The target is a bacterial ATP-binding protein.

Target sequence: MDIRIGVSDTPKEITVELSDKTDLKKLKKDIDSALSQETTLFWFTDTKGRQVGIPTNKIAYVDIGAAGSGNPVGFS

Starting antibody Fv: VH: EVQLVQSGAEVKKPGESLKISCKGSGYSFTHDAIAWVRQMPGKGLEWMGMILPSIGWTRYSPSFQGQVTISADKSITTAYLQWSSLKASDTAMYYCARPDGFGGRSLAYWGQGTLVTVSS VL: DIVMTQTPLSSPVTLGQPASISCRSSQSLVDDDGIYQLSWLQQRPGQPPRLLIYKASNRASGVPDRFSGSGAGTDFTLKISRVEAEDVGVYYCMQSIRRRGTFGGGTKVEIK

The predicted pose of the binder on its target:
């Protein structure tokens, strides 16, 4: 599944592919905690093992695709 | 064009609940924060709290933490400000506002305001 | 919370004369990119607030060039070079260096 993160003061959007086994409740809770505690970075690990660090003060939005809501498109 | 349209004026009694709304249009609703601002009669602006509609995360000023609830319904592009039990001191104008795109924090767009009057 | 202090509380001005409003913050408003997260709002009588200046010195869209913002660190100024009748209202500074914003107390500009 894909999540899309908006970064403050730019039209740039960061897309991170996460495992379909990702616990969405835990992910939202971890993001909420990072924002509330004003931690410096929030880290994602993508399906290829890559680490993506987003400064929490730069997070404008996080669009989380629900499992099955992103409809398979038959390519990519 | 970006618009924030608020629900109409309310006349309530102490102890009653209330939920006022702010409907956003002309932009991707989930891509920017919505802030709520209070202005008591003859007084200045007070920053109450904000929501990131994409994930429902809220932040309140200390004076309003536990006094109001901010929420959003992405499906109808609407943010809410809610009281469980109104007080006469809640009489004020309430504005919603959002930043100028790309996750900025300057309040560039403002709703027209919702006047809430609480009296016995 | 970051305290925002505005002076003066009231600024009666003769039409065509300049006005200057000061805003001080209890903490620096510079972010990690070197940007001052300070904005100025105008509220005309009976109207919602309107953004005038963002990031300390940038005029918002449609704002006349007689409005200018300046400052750094904790000390910021809004200037109106030639006050017009439509400039009557209350002006607020706002910090947004934190997600939990705060407003200054406001400065009333009026024609004497």
């Amino acid at each position: 599944m894909d999540i899309r993160i908006g970064v403050s003061d730019t039209p740039k959007e960061i897309t991170v592919e996460l495992s379909d086994k990702t616990d969405l409740k835990k992910l939202k809770k971890d993001i909420d905690s990072a924002l509330s505690q004003e931690t410096t970075l929030f880290w994602f690990t993508d399906t290829k093992g890559r680490q993506v660090g987003i400064p929490t003060n730069k997070i404008a939005y996080v669009d989380i695709g629900a499992a099955g809501s992103g409809n398979p498109v038959g390519f990519s | 064009e970006v618009q924030l349209v608020q629900s109409g004026a309310e006349v309530k009694k102490p102890g009653e609940s209330l939920k006022i709304s702010c409907k956003g249009s002309g932009y991707s609703f989930t891509h920017d924060a919505i802030a709520w601002v209070r202005q008591m009669p003859g007084k200045g602006l007070e920053w109450m709290g904000m929501i990131l509609p994409s994930i429902g995360w809220t932040r309140y000023s200390p004076s309003f933490q536990g006094q109001v609830t901010i929420s959003a319904d992405k499906s109808i592009t609407t943010a809410y400000l809610q009281w469980s039990s109104l007080k006469a001191s809640d009489t004020a104008m309430y504005y919603c506002a959002r930043p100028d795109g790309f996750g900025g924090r300057s309040l560039a767009y403002w709703g027209q305001g919702t006047l809430v009057t609480v009296s016995s | 919370d970051i305290v925002m202090t505005q002076t003066p509380l009231s600024s009666p001005v003769t039409l065509g004369q300049p006005a200057s409003i000061s805003c001080r913050s209890s903490q620096s408003l510079v972010d990690d990119d070197g940007i001052y997260q300070l904005s100025w709002l105008q509220q005309r009588p009976g109207q919602p607030p309107r953004l005038l200046i963002y990031k300390a010195s940038n005029r918002a869209s449609g704002v006349p060039d007689r409005f200018s913002g300046s400052g750094a660190g904790t000390d910021f100024t809004l200037k109106i070079s030639r006050v017009e009748a439509e400039d009557v209202g209350v002006y607020y500074c706002m910090q947004s260096i934190r997600r939990r914003g705060t407003f200054g107390g406001g400065t009333k500009v009026e024609i004497k």

The structures, and the effect of every mutation, are inferred from computational predictions rather than measured.

What happens with H:Phe102→Gly and H:Gly103→Leu in CDR-H3? The pair is predicted to diminish binding. (H: and L: mark the heavy and light chains, each numbered sequentially; unprefixed residues are the target's.) H:Phe102 lies against the Asp9–Thr10–Pro11 loop and forms a backbone hydrogen bond with Asp9, whereas both replacements only graze Asp9. Neighboring glycines gain backbone bonds to it, apparently too little compensation.

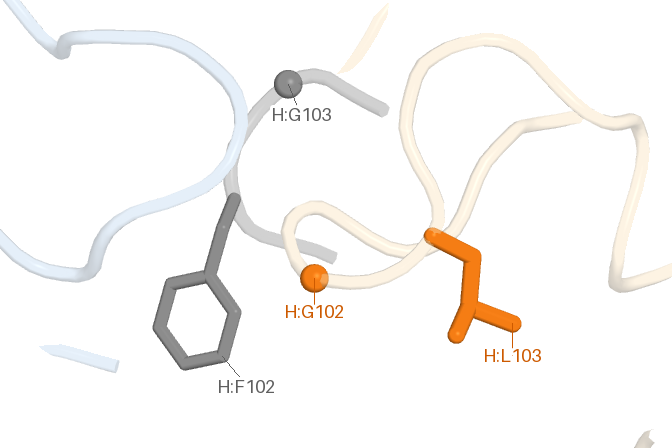
H:Phe102→Gly and H:Gly103→Leu, with old side chains gray and new ones orange; target residues, blue in other close-ups, are too distant to draw. Here and below, any dashes link polar atoms that lie close in one sampled model; the discussion ignores those that don't recur across predictions.

What if we instead make H:Gly101→Asn and H:Phe102→Met? The modelled interface improves, and both mutations carry forward. Flexible, hydrophobic methionine keeps the packing against Asp9, Thr10 and Pro11. The backbone bond to Asp9 passes to H:Asn101, and H:Gly104 adds another. Gaining bonds while still covering the loop may be what distinguishes this round from the first.

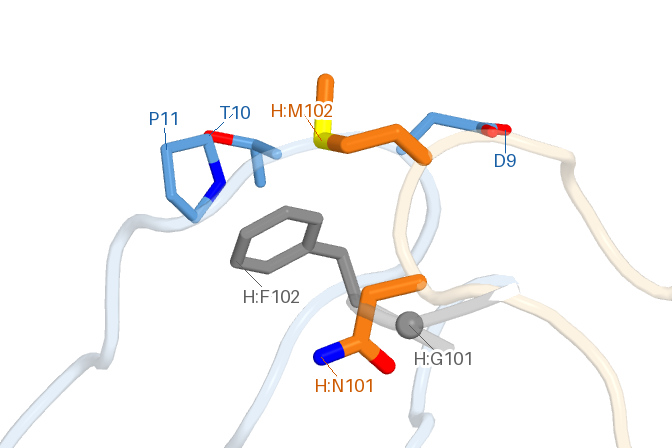
H:Gly101→Asn and H:Phe102→Met beside Asp9, Thr10 and Pro11.

How does this new design take H:Trp57→Lys with L:Asp32→Tyr? It ranks far lower. The CDR-H2 tryptophan rests on a target helix at Asp32, Leu35 and Ser36 and hydrogen-bonds to Ser36, while L:Asp32 has no stable contact. The mutant cannot be placed reliably on the target, but a slim, charged lysine is plausibly a poor substitute for a broad ring.

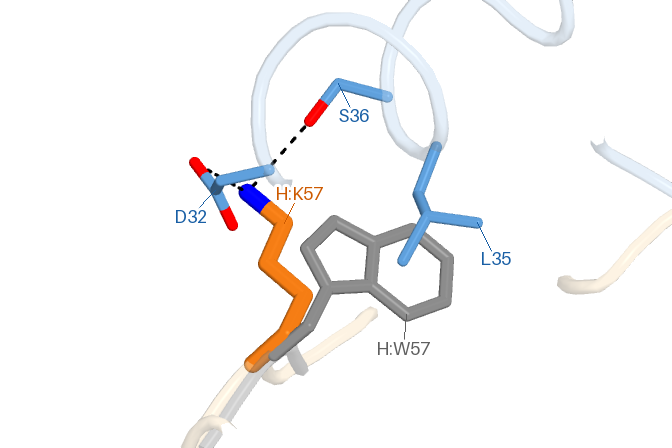
H:Trp57→Lys beside the target's Asp32, Leu35 and Ser36.

And H:Trp57→Tyr, together with H:Gly103→His? This is expected to hurt greatly. Tyrosine covers the same helix residues but lacks the bond to Ser36, and the nearby salt bridge from H:Arg59 to Glu38 disappears. Histidine, like the glycine before it, only brushes Asp9. An aromatic ring alone may not satisfy the helix, though the histidine could share the blame.

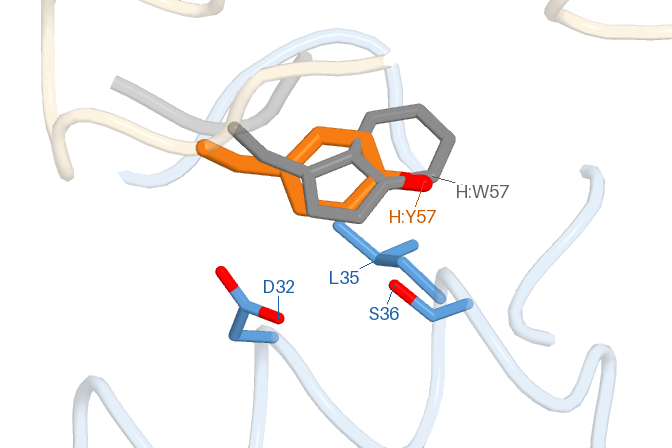
H:Trp57→Tyr with the target's Asp32, Leu35 and Ser36.

What do you expect of H:His31→Met and L:Lys55→Asn? The modelled interface deteriorates sharply, leaving no trustworthy arrangement of the complex. Beforehand, H:His31 in CDR-H1 meets a target strand, packing against Tyr61 and hydrogen-bonding to Asp63, while L:Lys55 in CDR-L2 forms a salt bridge with Asp9. Methionine's side chain cannot donate that hydrogen bond, and asparagine has no charge, so either loss could matter.

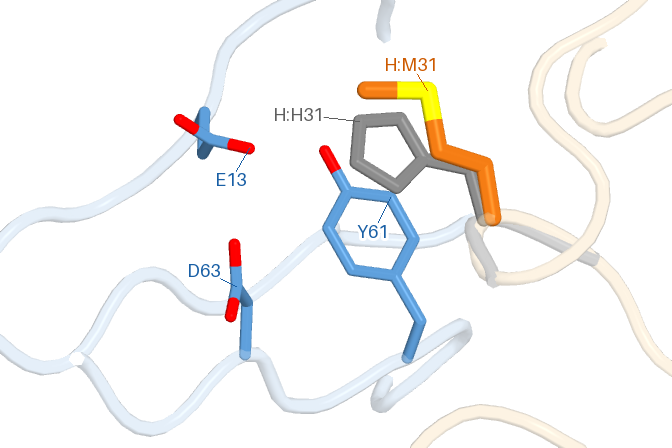
H:His31→Met near Glu13, Tyr61 and Asp63.

Where do H:Ser54→Asp and L:Arg99→Ser leave the design? It ranks far below the best design so far. H:Ser54 sits against Tyr61 and Val62, bonding to the latter's backbone, and L:Arg99 in CDR-L3 bonds to the backbone of Thr56 and Ile59. The new geometry is uncertain, but aspartate may bring charge into a snug site, and serine probably lacks arginine's reach.

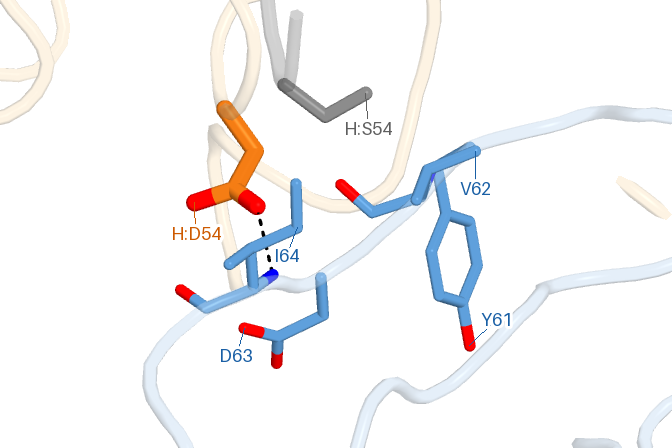
H:Ser54→Asp alongside Tyr61, Val62, Asp63 and Ile64.

How about H:His31→Ile with H:Arg105→Asn? Binding is predicted to diminish greatly. Isoleucine has no polar group to offer Asp63, and asparagine may be too short to reproduce the bond from H:Arg105 to the Asn57 backbone. With no dependable model of the mutant complex, both explanations remain inferences.

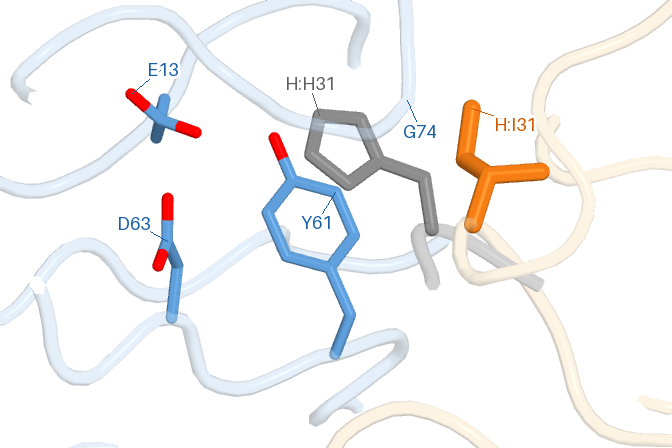
H:His31→Ile near Glu13, Tyr61, Asp63 and Gly74.

What comes of H:Gly104→Arg and L:Lys55→Asn, which add one positive charge and remove another? The exchange is expected to hurt. Asp9 loses its salt bridge with the lysine and its backbone bond with the glycine, and the new arginine hardly reaches it. The bond from H:Asn101 and the packing from H:Met102 to Asp9 go too, suggesting that this site needs precise geometry as well as charge.

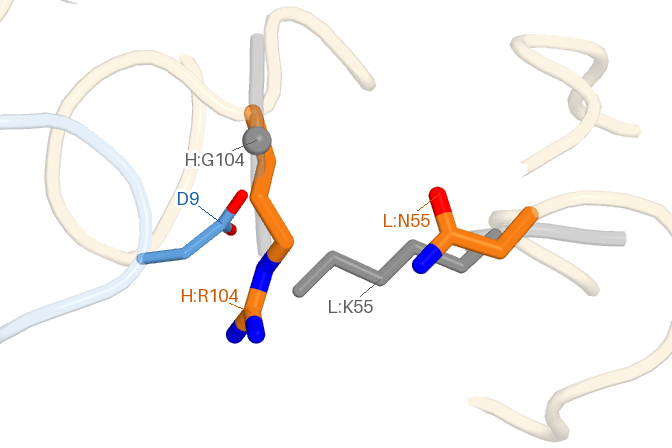
H:Gly104→Arg and L:Lys55→Asn around Asp9.

What would two aromatic rings do, through H:His31→Phe and L:Arg99→Phe? The design ranks far lower, and its placement on the target is unresolved. Phenylalanine offers packing surface, but its side chain can replace neither histidine's hydrogen bond to Asp63 nor arginine's bonds to Thr56 and Ile59, which probably contributes.

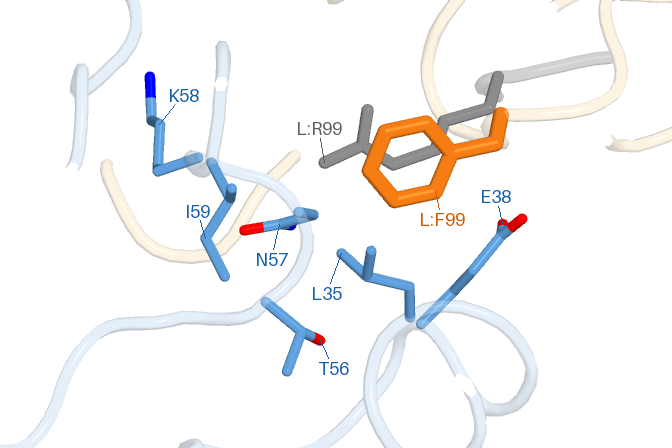
L:Arg99→Phe among Leu35, Glu38, Thr56, Asn57, Lys58 and Ile59.

How do H:Trp57→Met and H:Met102→Asn fare? They are expected to hurt severely. Both shrink a hydrophobic surface, one facing the helix around Leu35 and the other the Asp9–Pro11 loop, and the hydrogen-bond donor for Ser36 goes as well. Lost packing is a reasonable guess, although the new contacts cannot be read with confidence.

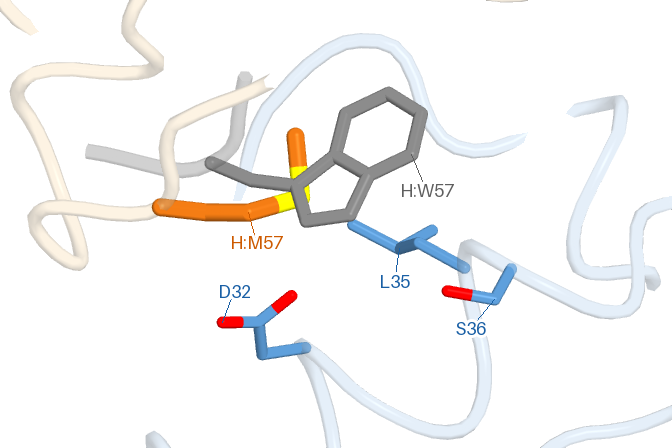
H:Trp57→Met beside the target's Asp32, Leu35 and Ser36.

What about two prolines, H:Ser54→Pro and L:Arg98→Pro? The modelled interface deteriorates badly, and no convincing binding orientation emerges. Proline lacks the hydroxyl and backbone NH that serine can offer Val62. L:Arg98 has no consistent target contact, but constraining its backbone could disturb the adjacent L:Arg99.

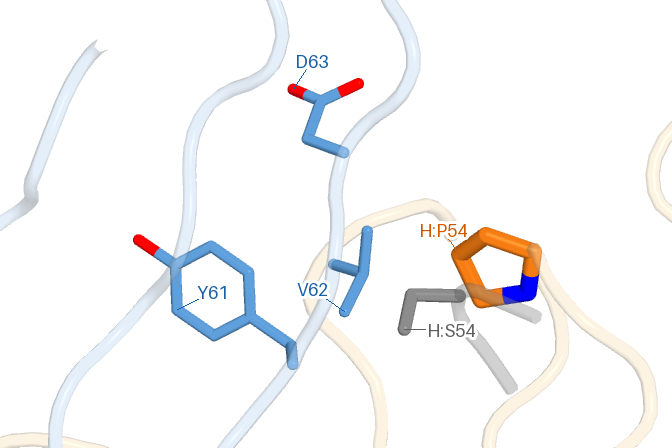
H:Ser54→Pro next to Tyr61, Val62 and Asp63.

Which way do L:Asp33→Glu and L:Arg99→Ile move the design? It ranks much lower, with a complex too uncertain to interpret. Glutamate retains the charge that L:Asp33 in CDR-L1 pairs with Lys58, though at a different reach. Isoleucine cannot make arginine's bonds to the target backbone, so it is the likelier cause, but this round cannot separate the two.

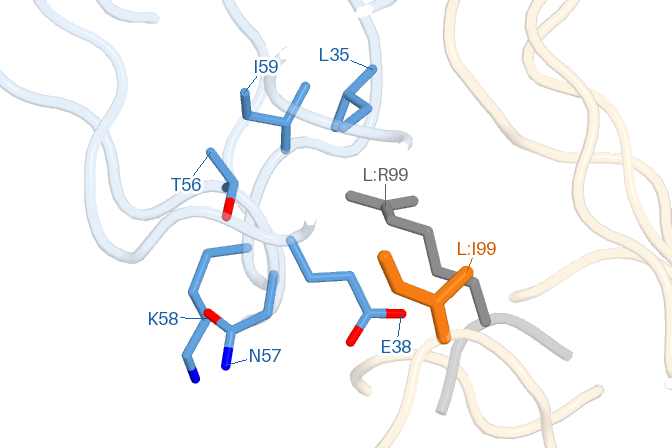
L:Arg99→Ile among Leu35, Glu38, Thr56, Asn57, Lys58 and Ile59.

What follows from H:Gly56→Asp and L:Gln37→Tyr? They are predicted to boost binding, and both join the best design so far. Where glutamine only skims Asp9, the longer tyrosine hydrogen-bonds to Lys58. L:Ile35 also gains packing against Asp9, and the L:Ile97 backbone bonds to Asn57. The new contacts point toward the light chain, although H:Asp56, which like the glycine has no stable contact here, might contribute indirectly.

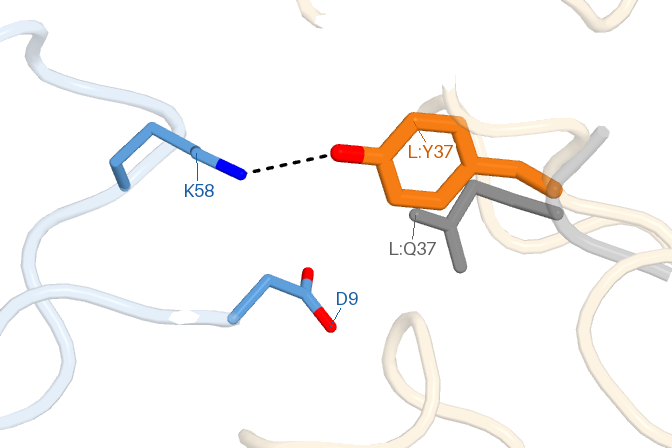
L:Gln37→Tyr with Asp9 and Lys58.

On this background, what do H:His31→Ile and H:Met102→His do? A large drop in binding is predicted. Isoleucine again removes the partner for Asp63, while a more polar, less pliable histidine replaces the methionine on the Asp9–Pro11 loop. Either could be responsible, and the mutant has no reliable modelled position to tell us more.

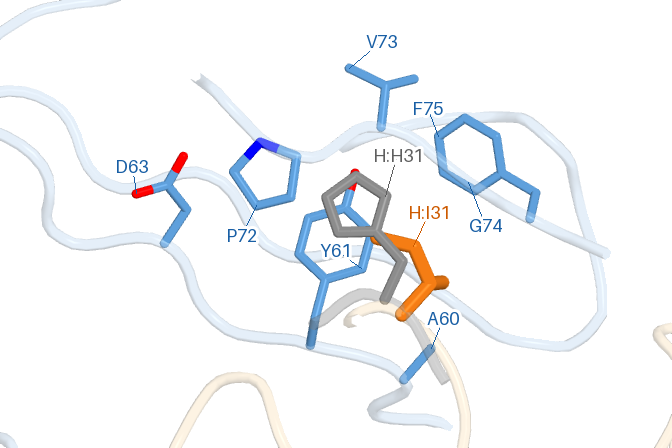
H:His31→Ile with nearby residues including Tyr61, Asp63 and Phe75.

How would you judge H:Arg59→Phe with L:Asp31→Ile? The modelled interface deteriorates greatly. Arginine forms a salt bridge with Glu38 and bonds to the Ser36 backbone, whereas phenylalanine finds no lasting contact. L:Ile31 merely brushes Asn57, as the aspartate does. Packing also lapses between H:Ser54 and Tyr61 and between L:Arg99 and Asn57, so losing the arginine may loosen the wider fit.

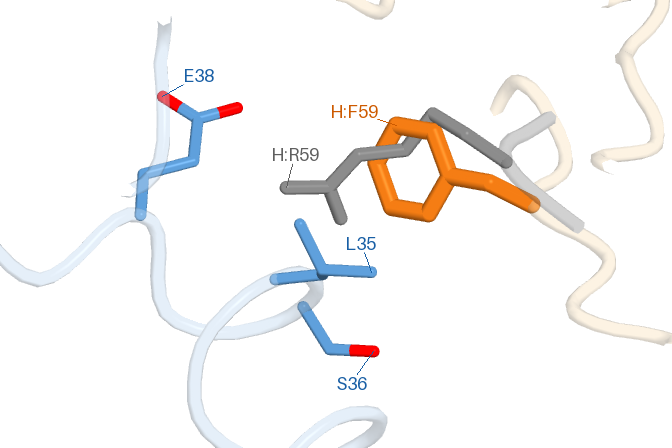
H:Arg59→Phe near Leu35, Ser36 and Glu38.

What is the effect of H:Ile55→Val and L:Tyr37→His? The pair is expected to hurt substantially. Valine packs against Ile31 where isoleucine meets Val62, and histidine gives up tyrosine's bond to Lys58. L:Asp31 also ends up close to Asp9, bringing like charges together. Even modestly shorter side chains seem able to unsettle this interface.

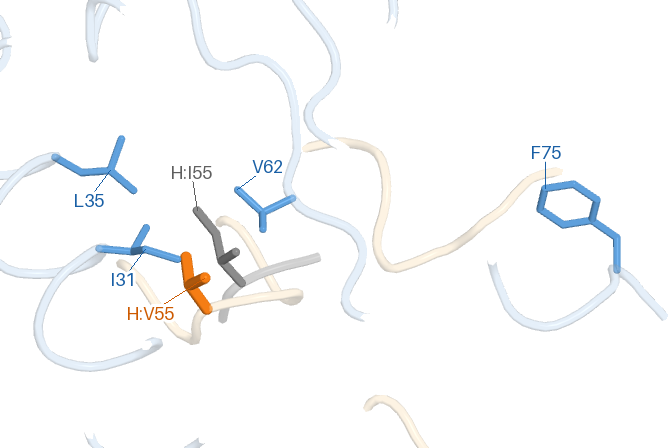
H:Ile55→Val among the target's Ile31, Leu35, Val62 and Phe75.

What do you make of H:Asp32→His and H:Pro53→Ile? They are expected to help, and both are kept. Neither position holds a stable target contact before or after, so direct interactions do not explain the result. Their neighbors gain packing, however: H:His31 against Asp63, H:Leu52 against Leu35, and H:Ile55 against Ile31, although H:Arg105 loses a hydrogen bond to Asn57. Perhaps the mutations let CDR-H1 and CDR-H2 settle more closely.

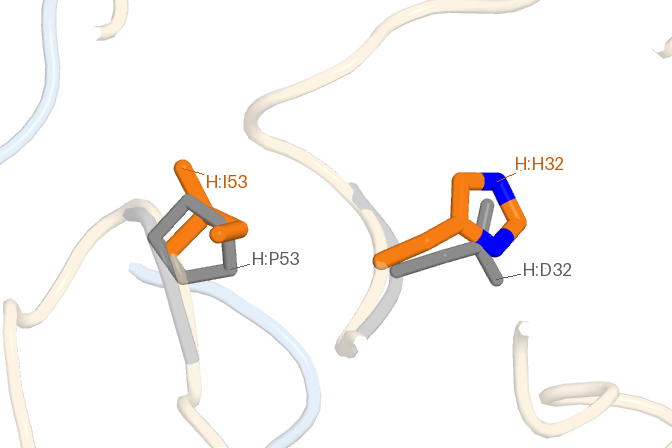
H:Asp32→His and H:Pro53→Ile, with no target residue near enough to draw.

That design is the best overall and ranks far higher than the start. It carries H:Asp32→His, H:Pro53→Ile, H:Gly56→Asp, H:Gly101→Asn, H:Phe102→Met and L:Gln37→Tyr. In its confidently predicted interface, the H:Asp56 backbone bonds to Lys28, while the bond from L:Tyr37 to Lys58 is no longer evident.

Final sequence: VH: EVQLVQSGAEVKKPGESLKISCKGSGYSFTHHAIAWVRQMPGKGLEWMGMILISIDWTRYSPSFQGQVTISADKSITTAYLQWSSLKASDTAMYYCARPDNMGGRSLAYWGQGTLVTVSS VL: DIVMTQTPLSSPVTLGQPASISCRSSQSLVDDDGIYYLSWLQQRPGQPPRLLIYKASNRASGVPDRFSGSGAGTDFTLKISRVEAEDVGVYYCMQSIRRRGTFGGGTKVEIK

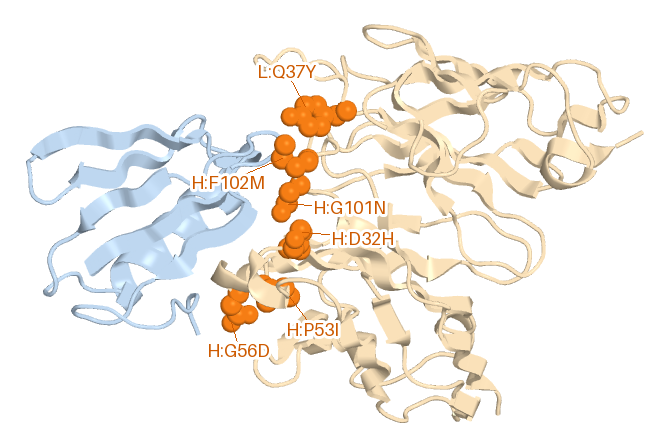
The final complex, with the target pale blue, the binder pale orange and side chains that differ from the start as orange spheres.

So what does this target want from a binder? Because the mutations come in pairs, individual preferences are inferred. Against the helix around Leu35 and the Tyr61–Asp63 strand, the predictions favor a large hydrogen-bonding aromatic at H:Trp57, aliphatic packing at H:Leu52 and H:Ile55, a small polar side chain at H:Ser54 and a polar ring at H:His31. At the Asp9 loop, they favor hydrophobic cover from H:Met102, with backbone bonds from H:Asn101, H:Gly103 and H:Gly104.

They also favor complementary charges, pairing H:Arg59 with Glu38, L:Lys55 with Asp9 and L:Asp33 with Lys58, and long hydrogen-bond donors at L:Arg99 and H:Arg105 for the backbone around Asn57. They disfavor swapping these polar partners for hydrophobic residues, trimming the side chains that cover the helix, or adding bulk at H:Gly103 and H:Gly104. The predicted gains come mostly from keeping the established contacts and changing the residues beside them.